# Interface edits in a nanobody designed against a Fibrobacter Panacea domain-containing protein

The target is a Panacea domain-containing protein from an unclassified Fibrobacter.

Target sequence: MLFNVEKLMGIIACIMKRMDVKSINYMKVIKLMYLSDRLHIDKYDSSISNDEYYSMPHGPVLSRLYNLIMNESCDKFQKEWDKFFLRDGYDIAIRDTSVNEKILELSRAEENTIDEIVDKYGNMDKWDLVNNVAHKLPEWEDPQGSSIPLPLRKIMEALGKDKNEIDAVLAERAVYEKEFA

Starting nanobody, numbered sequentially along the chain: DVQLVESGGGLVQAGGSLRLSCAASGFTLGFYYMYWGRQAPGKGREWVSGIDPFGGVTAYASSVKGRFTISRDNAKNTLYLQMNNLKPEDTALYYCVKVFGIGWGPGGVLSENSYWGQGTQVTVSS

Folding the sequences together gives this model.
């Protein structure tokens, strides 16, 4: 599957709606997004967002989400993001509540995965998420010198997936990306 | 219009100390990993130090570890570098650096996505 900015925004809208908030700390949303993708990979061998991941000092980060929050993405993705979200201090905030319509981009399985993550982690402070959840993930590597790519294989290995299953998933993903790239 | 304006450089005897400041404008410093880099005459750019958005995680080049301390004051939109036990090989233009996108450490600071400020000269006499 390829990255889909509409789905990314749908996931965030789903998280925020479930938490009943109109703004959320940017570090917290990144961690909840990563944990949602991680759980979906555990259950279904695919992420929801299809973002790219990196190990950063405060845990895993979704690269394209991070760039959108920082207003540093490519013009077309940034323009779509800016219709629905804005920065408010250290928070991202909903600019246009019609972003909730993008929740329809999610399957029921994806929504249930997000709901499970919000139920478990949504009330945690951002530093609790970083120190007691993100830093404890076996796939996270402390980036002493530089940010470290966190490929899907490493996440699947940390989840205890079988090597043949991992190889099959990665081969299927590579064919899809080449055909639609 | 991102601007980074360094100050606090000067001439100092070996073993001395200096404190550099970097005034940031055009962006909110507290959102970003921030860095110091330097360039000695006739040499390439060199990463010096980095700090996370909140000041809790720091990293240093091996040549300065234990002698330099990076810090930030997000309320003042200012980055600092305390330099102790200075050596002649520390002589360089010192820059505060913002990296656009994902980047941490030398890979970020030395990339084409880095923005280096105006620089402040540090000269250490033997």
């Amino acid at each position: 599957m390829l990255f889909n900015v509409e789905k990314l925004m749908g996931i965030i809208a789903c998280i925020m709606k479930r938490m009943d908030v109109k703004s959320i700390n940017y570090m917290k949303v990144i961690k909840l997004m990563y944990l949602s993708d991680r759980l979906h990979i555990d259950k279904y061998d695919s992420s929801i967002s299809n973002d790219e991941y990196y190990s950063m000092p405060h845990g895993p980060v979704l690269s394209r989400l991070y760039n959108l929050i920082m207003n540093e993405s490519c013009d077309k993705f940034q323009k779509e993001w800016d219709k629905f979200f804005l920065r408010d201090g250290y928070d991202i905030a909903i600019r246009d509540t019609s972003v909730n319509e993008k929740i329809l981009e999610l399957s029921r399985a994806e929504e249930n995965t997000i709901d499970e993550i919000v139920d478990k982690y949504g009330n945690m402070d951002k530093w609790d998420l970083v120190n007691n959840v993100a830093h404890k993930l076996p796939e996270w590597e402390d980036p002493q010198g530089s940010s470290i790519p966190l490929p899907l294989r490493k996440i699947m290995e940390a989840l205890g997936k079988d090597k043949n299953e991992i190889d099959a998933v990665l081969a299927e993903r590579a064919v899809y990306e080449k055909e639609f790239a | 219009d991102v601007q980074l304006v360094e100050s606090g450089g000067g001439l100092v005897q070996a073993g001395g100390s200096l404190r550099l400041s970097c005034a940031a404008s055009g962006f909110t410093l507290g959102f970003y990993y921030m860095y110091w880099g330097r360039q000695a005459p006739g040499k390439g750019r060199e990463w010096v130090s980095g700090i996370d958005p909140f000041g809790g995680v720091t990293a240093y080049a091996s040549s300065v570890k234990g002698r330099f301390t990076i810090s930030r004051d997000n309320a003042k939109n200012t980055l600092y570098l305390q330099m102790n036990n200075l050596k002649p090989e520390d002589t360089a233009l010192y820059y505060c650096v913002k990296v656009f996108g994902i980047g941490w450490g030398p890979g970020g600071v030395l990339s084409e996505n880095s923005y280096w400020g105006q620089g402040t000269q540090v000269t250490v006499s033997s």

All structures and outcomes below come from computational prediction and assessment of the interface, not from measurement.

(1) Phe31His/Tyr32Ile, in CDR1, is predicted to impair binding relative to the starting design. Originally, Phe31 lies against the target's Arg87, Gly89 and Tyr90, while Tyr32 contacts target Met70 and hydrogen-bonds to its backbone. Histidine is more polar than phenylalanine, and isoleucine lacks a hydroxyl. The candidate cannot be placed reliably on the target, and either edit could be responsible.

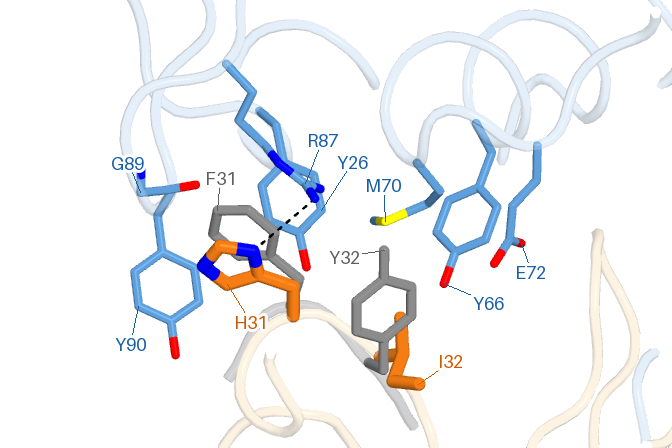
Phe31His/Tyr32Ile near target Met70, Arg87, Gly89 and Tyr90, with old side chains gray, new ones orange and target residues blue. Only one of the repeated predictions is pictured each time, with dashes for its possible hydrogen bonds; a bond that most other predictions lack is treated as absent in the text.

(2) Phe31Tyr/Pro106Leu scores below the starting design. It adds a hydroxyl to the CDR1 ring beside target Arg87 and Tyr90, and removes a rigid CDR3 proline that touches target Gly145. The modelled complex is too uncertain to show what either change does.

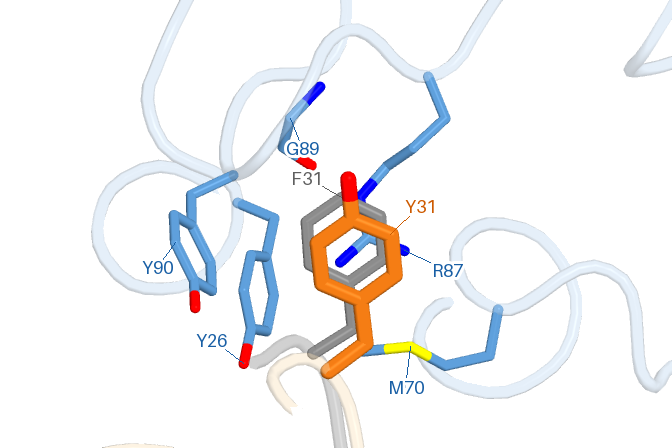
Phe31Tyr with target Arg87, Gly89 and Tyr90.

(3) With Phe54Val, in CDR2, computed binding goes down. Phe54 rests against the target's Met27, Tyr90 and Trp127, a sulfur-containing and aromatic surface well suited to a ring. No dependable binding mode emerges for valine, which is hydrophobic but probably too short to span these residues.

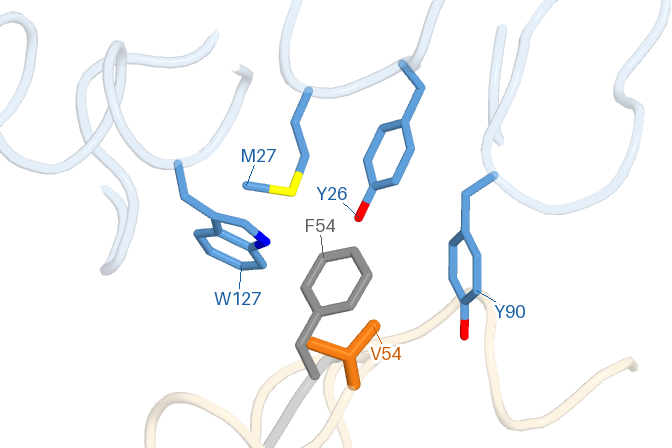
Phe54Val with target Met27, Tyr90 and Trp127.

(4) Tyr33His, in CDR1, is predicted to be deleterious. Tyr33 covers target Met56 and Pro57, both nonpolar loop residues. Histidine's smaller, more polar ring may cover them less well, although the candidate's position on the target is unresolved.

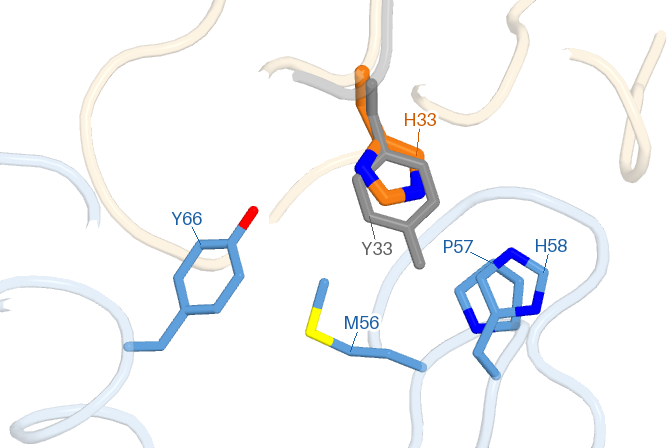
Tyr33His with target Met56, Pro57 and His58.

(5) Gly101Asp, in CDR3, is inferior by the score. The backbone of Gly101 hydrogen-bonds to target Glu72. Aspartate adds bulk and a negative charge near that acidic residue, so crowding or repulsion could explain why the model settles on no clear complex.

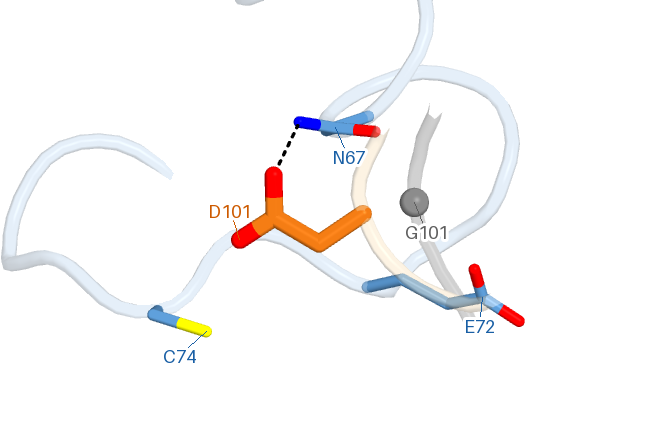
Gly101Asp with target Asn67, Glu72 and Cys74.

(6) Tyr33Ile also scores below the starting design, which remains the best design so far. The prediction gives no trustworthy arrangement to compare with the tyrosine's contacts at target Met56 and Pro57. Together with the histidine result, this suggests that neither a ring nor hydrophobicity alone suffices, and that tyrosine's broad, flat shape matters.

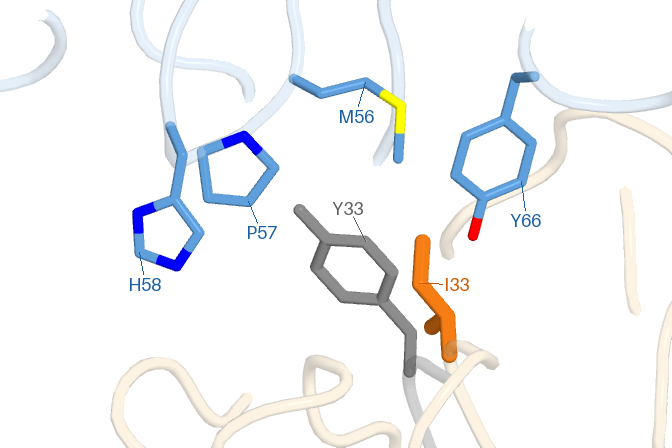
Tyr33Ile with target Met56, Pro57 and Tyr66.

(7) Val57Tyr/Gly107Asp is predicted to improve binding greatly and becomes the best design so far. In CDR2, Val57 touches only target Pro57. Tyr57 keeps that contact, extends to target Asp142, and hydrogen-bonds to Asp142 and Gln144. In CDR3, Gly107's backbone hydrogen bond to target Ser146 is lost, and Asp107 merely grazes Ser146 and Ser147. Elsewhere, the binder's Ile102 gains a backbone hydrogen bond to target Asn67, and its Pro106 loses contact with target Gly145. The tyrosine's reach and hydroxyl offer the likelier explanation, but neither edit is tested alone. Both are carried forward.

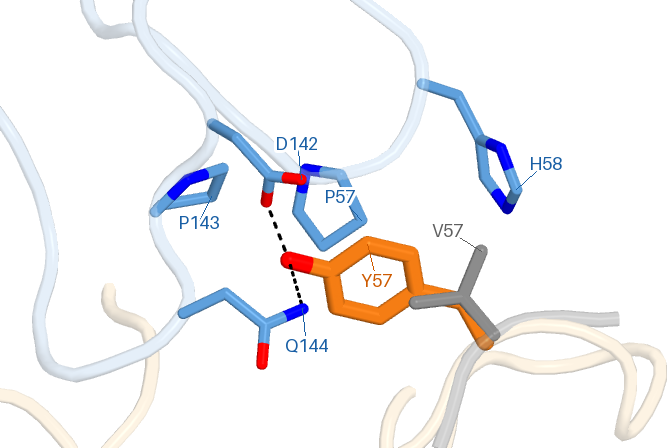
Val57Tyr with target Pro57, Asp142, Pro143 and Gln144.

(8) Phe31Val lowers computed binding relative to this new design. In CDR1, Val31 keeps the contacts with target Arg87 and Tyr90 and loses Gly89. It also touches target Met70 and forms a backbone hydrogen bond to target Tyr26. These additions apparently do not make up for the flat phenyl ring.

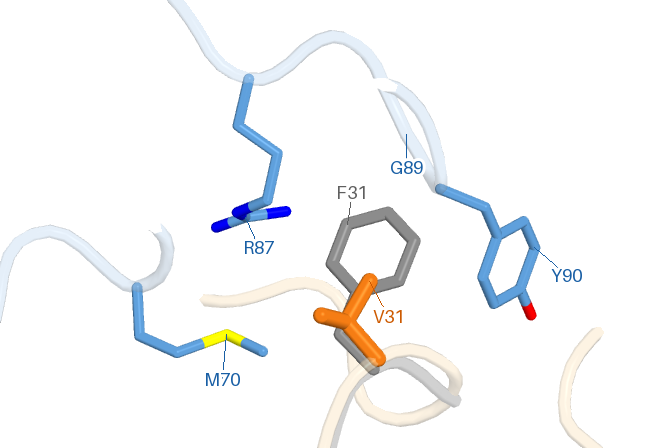
Phe31Val with target Met70, Arg87, Gly89 and Tyr90.

(9) Tyr57Val/Ile102Leu scores far below the best design so far. The reversion removes the CDR2 side chain that hydrogen-bonds to target Asp142 and Gln144. The other edit shifts the branch point of Ile102, a CDR3 residue nestled among target Tyr54, Met56, Val61, Ser63 and Tyr66. That largely hydrophobic site may be sensitive to shape, but the docking is uncertain and the two effects cannot be separated.

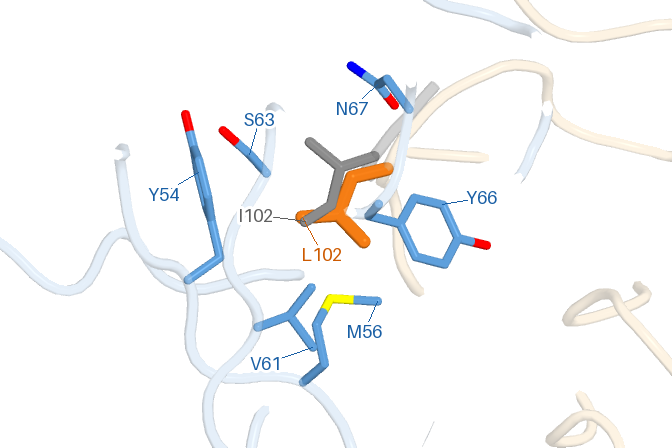
Ile102Leu with target Tyr54, Met56, Val61, Ser63 and Tyr66.

(10) Gly30Asp/Phe31Tyr, in CDR1, is predicted to be strongly deleterious. Gly30 makes a backbone hydrogen bond to target Tyr90, whereas Asp30 only leans against that residue. Tyr31 retains the contacts with target Arg87, Gly89 and Tyr90 and adds Tyr26 and Met70, so wider contact does not guarantee a better outcome. The lost bond, the new charge or the added hydroxyl could each contribute.

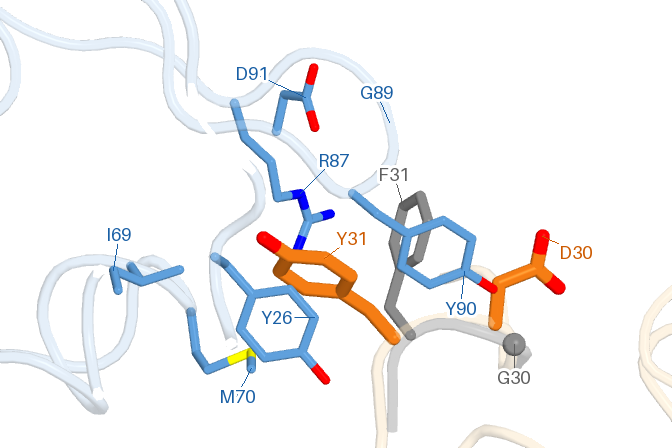
Gly30Asp/Phe31Tyr with target Tyr26, Met70, Arg87, Tyr90 and Asp91.

(11) Trp104Phe, in CDR3, is predicted to weaken binding. Trp104 bridges two target loops, touching Met56 and Pro57 in one and Pro143 and Ser146 in the other, and it hydrogen-bonds to the Pro143 backbone. Phe104 keeps Pro57, Ser146 and a main-chain hydrogen bond with Ser147, and gains a Gly145 contact and a backbone hydrogen bond to Ser146. However, it loses Met56 and Pro143 entirely. The indole's size and its NH donor both appear useful.

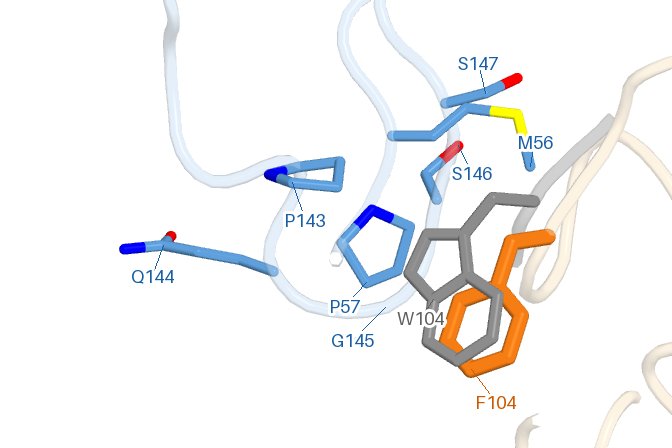
Trp104Phe with target Met56, Pro57, Pro143, Ser146 and Ser147.

(12) Computed binding drops sharply with Gly105Ala, and the binder's placement becomes unreliable. Gly105, in CDR3, only brushes target Gly145, so its contacts do not explain the loss. The loop may need a backbone conformation that glycine alone adopts easily, or it may have no room for a methyl group.

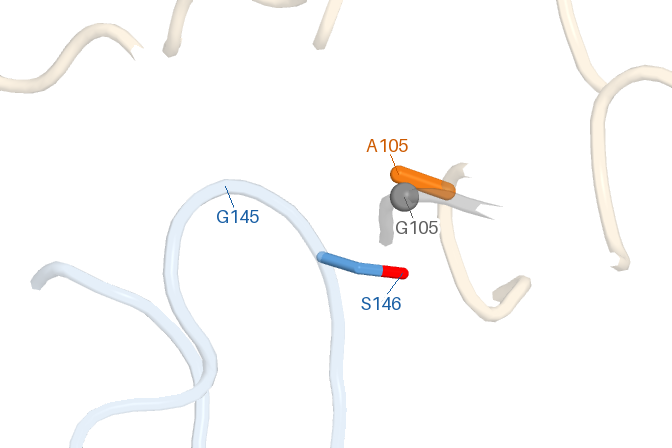
Gly105Ala with target Gly145 and Ser146.

(13) Trp104Ser is far inferior by the score and yields no credible complex. Serine is too small to bridge target Met56 and Pro143 as the CDR3 tryptophan does. The penalty exceeds that of phenylalanine, consistent with a need for a large aromatic surface.

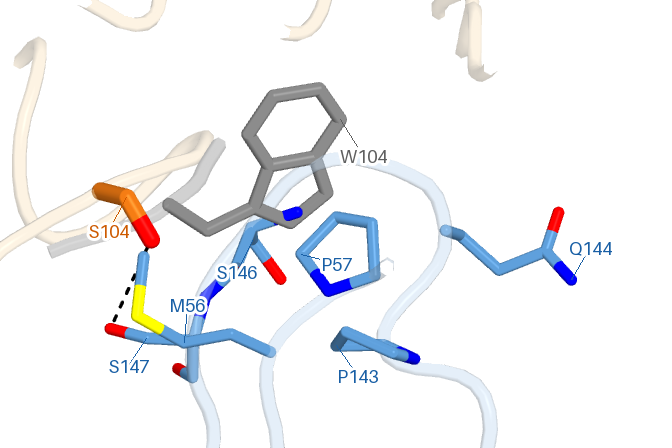
Trp104Ser with target Met56, Pro57, Pro143 and Ser146.

(14) Phe54Arg is predicted to impair binding severely. It puts a flexible, charged side chain where the CDR2 ring meets target Met27, Tyr90 and Trp127, and the resulting geometry is undetermined. With valine also disfavored, the site seems to need both bulk and nonpolar character.

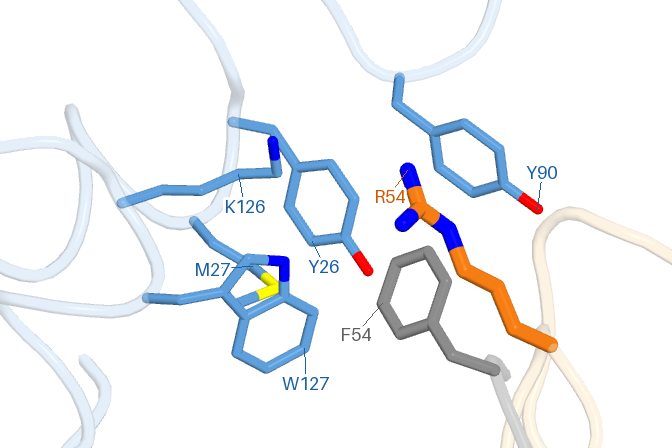
Phe54Arg with target Met27, Tyr90, Lys126 and Trp127.

(15) Tyr33Ser/Trp104Phe falls far below the best design so far. It shrinks both the CDR1 and CDR3 rings that cover target Met56 and Pro57, and the model cannot position the binder with confidence. Trp104Phe alone costs less, suggesting that the small, polar Ser33 adds to the loss.

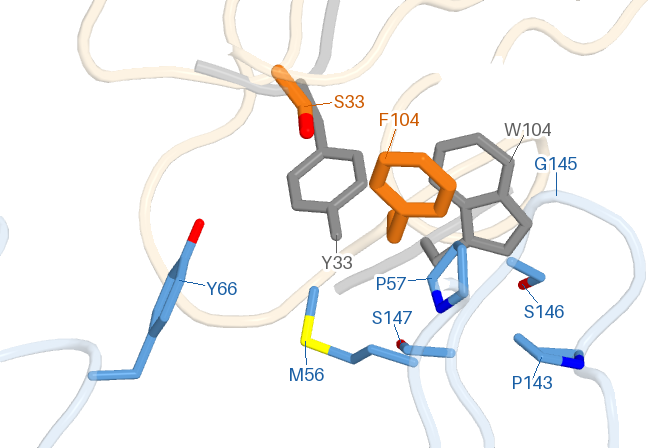
Tyr33Ser/Trp104Phe with target Met56, Pro57, Pro143 and Ser146.

(16) For Tyr33Gln/Gly105Ser, computed binding goes down steeply. Glutamine replaces the CDR1 ring over target Met56 and Pro57 with a flexible amide, while serine adds a side chain to CDR3 near target Gly145. No interpretable interface results. Both positions are sensitive to other single edits, so either may account for the outcome.

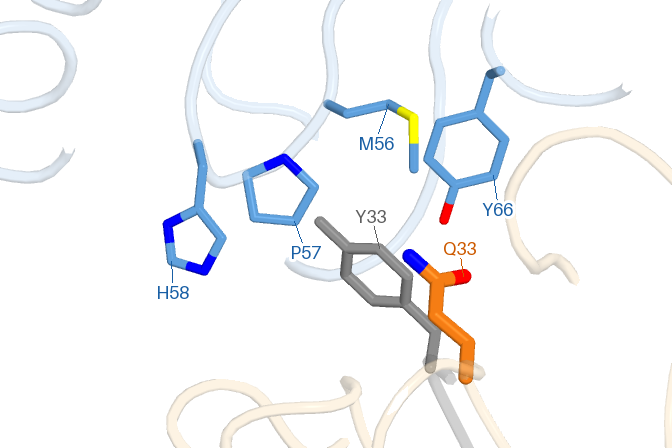
Tyr33Gln with target Met56, Pro57 and His58.

(17) Pro106Met, in CDR3, is predicted to be beneficial and is carried forward into the best design so far. Pro106 at this stage rests against target Ser146, whereas Met106 forms a main-chain hydrogen bond with target Gly145. Replacing proline frees a backbone NH and relaxes the loop, which may permit this bond. Leucine would do likewise, but it appears only alongside Phe31Tyr in the starting design, so whether methionine itself matters is unclear.

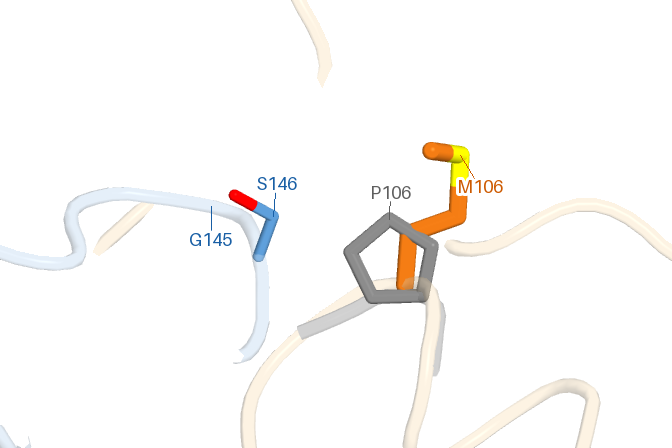
Pro106Met with target Gly145 and Ser146.

(18) Gly101His/Gly103Ser scores far below the Met106 design. These CDR3 glycines flank Ile102: Gly101 hydrogen-bonds through its backbone to target Glu72, and Gly103 lightly touches target Met56 and Ser147. The candidate has no well-defined bound position. Added side chains may crowd or distort the loop, which would also fit the Gly101Asp result, though neither edit is isolated here.

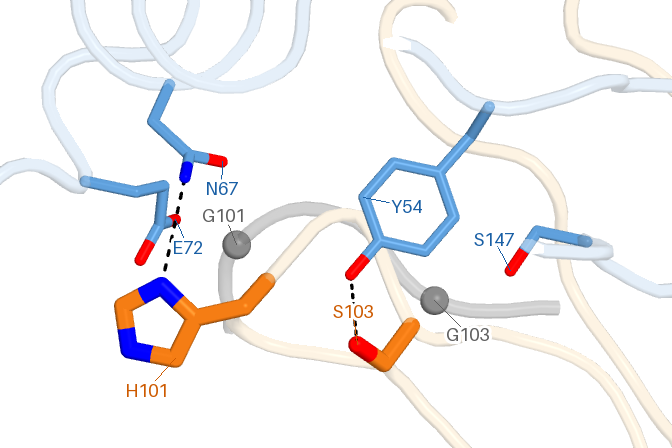
Gly101His/Gly103Ser with target Tyr54, Asn67, Glu72 and Ser147.

The best design overall is candidate 17, which carries Val57Tyr/Pro106Met/Gly107Asp. Its predicted binding is far better than that of the starting design, and its modelled interface is moderately confident.

Final sequence: DVQLVESGGGLVQAGGSLRLSCAASGFTLGFYYMYWGRQAPGKGREWVSGIDPFGGYTAYASSVKGRFTISRDNAKNTLYLQMNNLKPEDTALYYCVKVFGIGWGMDGVLSENSYWGQGTQVTVSS

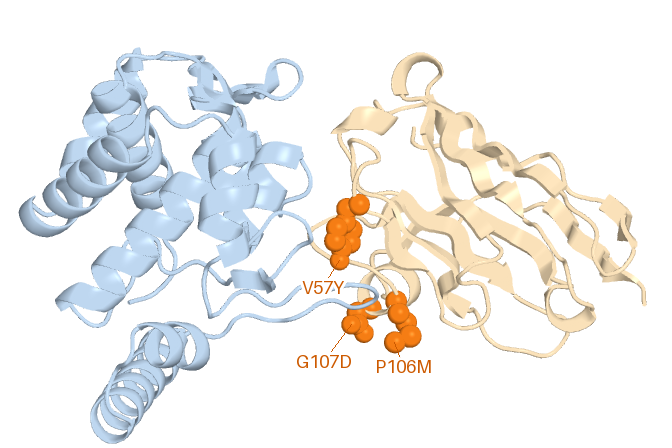
The whole final complex, with the target pale blue, the binder pale orange and side chains that differ from the start shown as orange spheres.

For this target, the predictions favor large aromatic side chains at the binder's nonpolar contacts. Phe31 suits target Arg87, Gly89 and Tyr90, and Phe54 suits target Met27, Tyr90 and Trp127. Tyr33 and Trp104 together cover target Met56 and Pro57, while the aliphatic Ile102 occupies the site around target Tyr54, Val61 and Tyr66.

The favored design also engages the target loop from Asp142 to Ser147 through hydrogen bonds. Tyr57 bonds to Asp142 and the Gln144 backbone, Trp104 to Gln144 and Ser147, the Met106 backbone to Gly145, and Asp107 to the Ser147 backbone. The separate contributions of Tyr57 and Asp107 remain untested. Elsewhere, the design retains hydrogen bonds from Tyr32 to target Met70 and from Asp52 to target His58, and a salt bridge from Lys98 to target Glu72.

The predictions disfavor smaller or more polar replacements at binder positions 31, 33, 54 and 104, and an acidic side chain at 101, near target Glu72. They favor keeping glycine at 101 and 105 and, on weaker evidence from paired edits, at 30 and 103.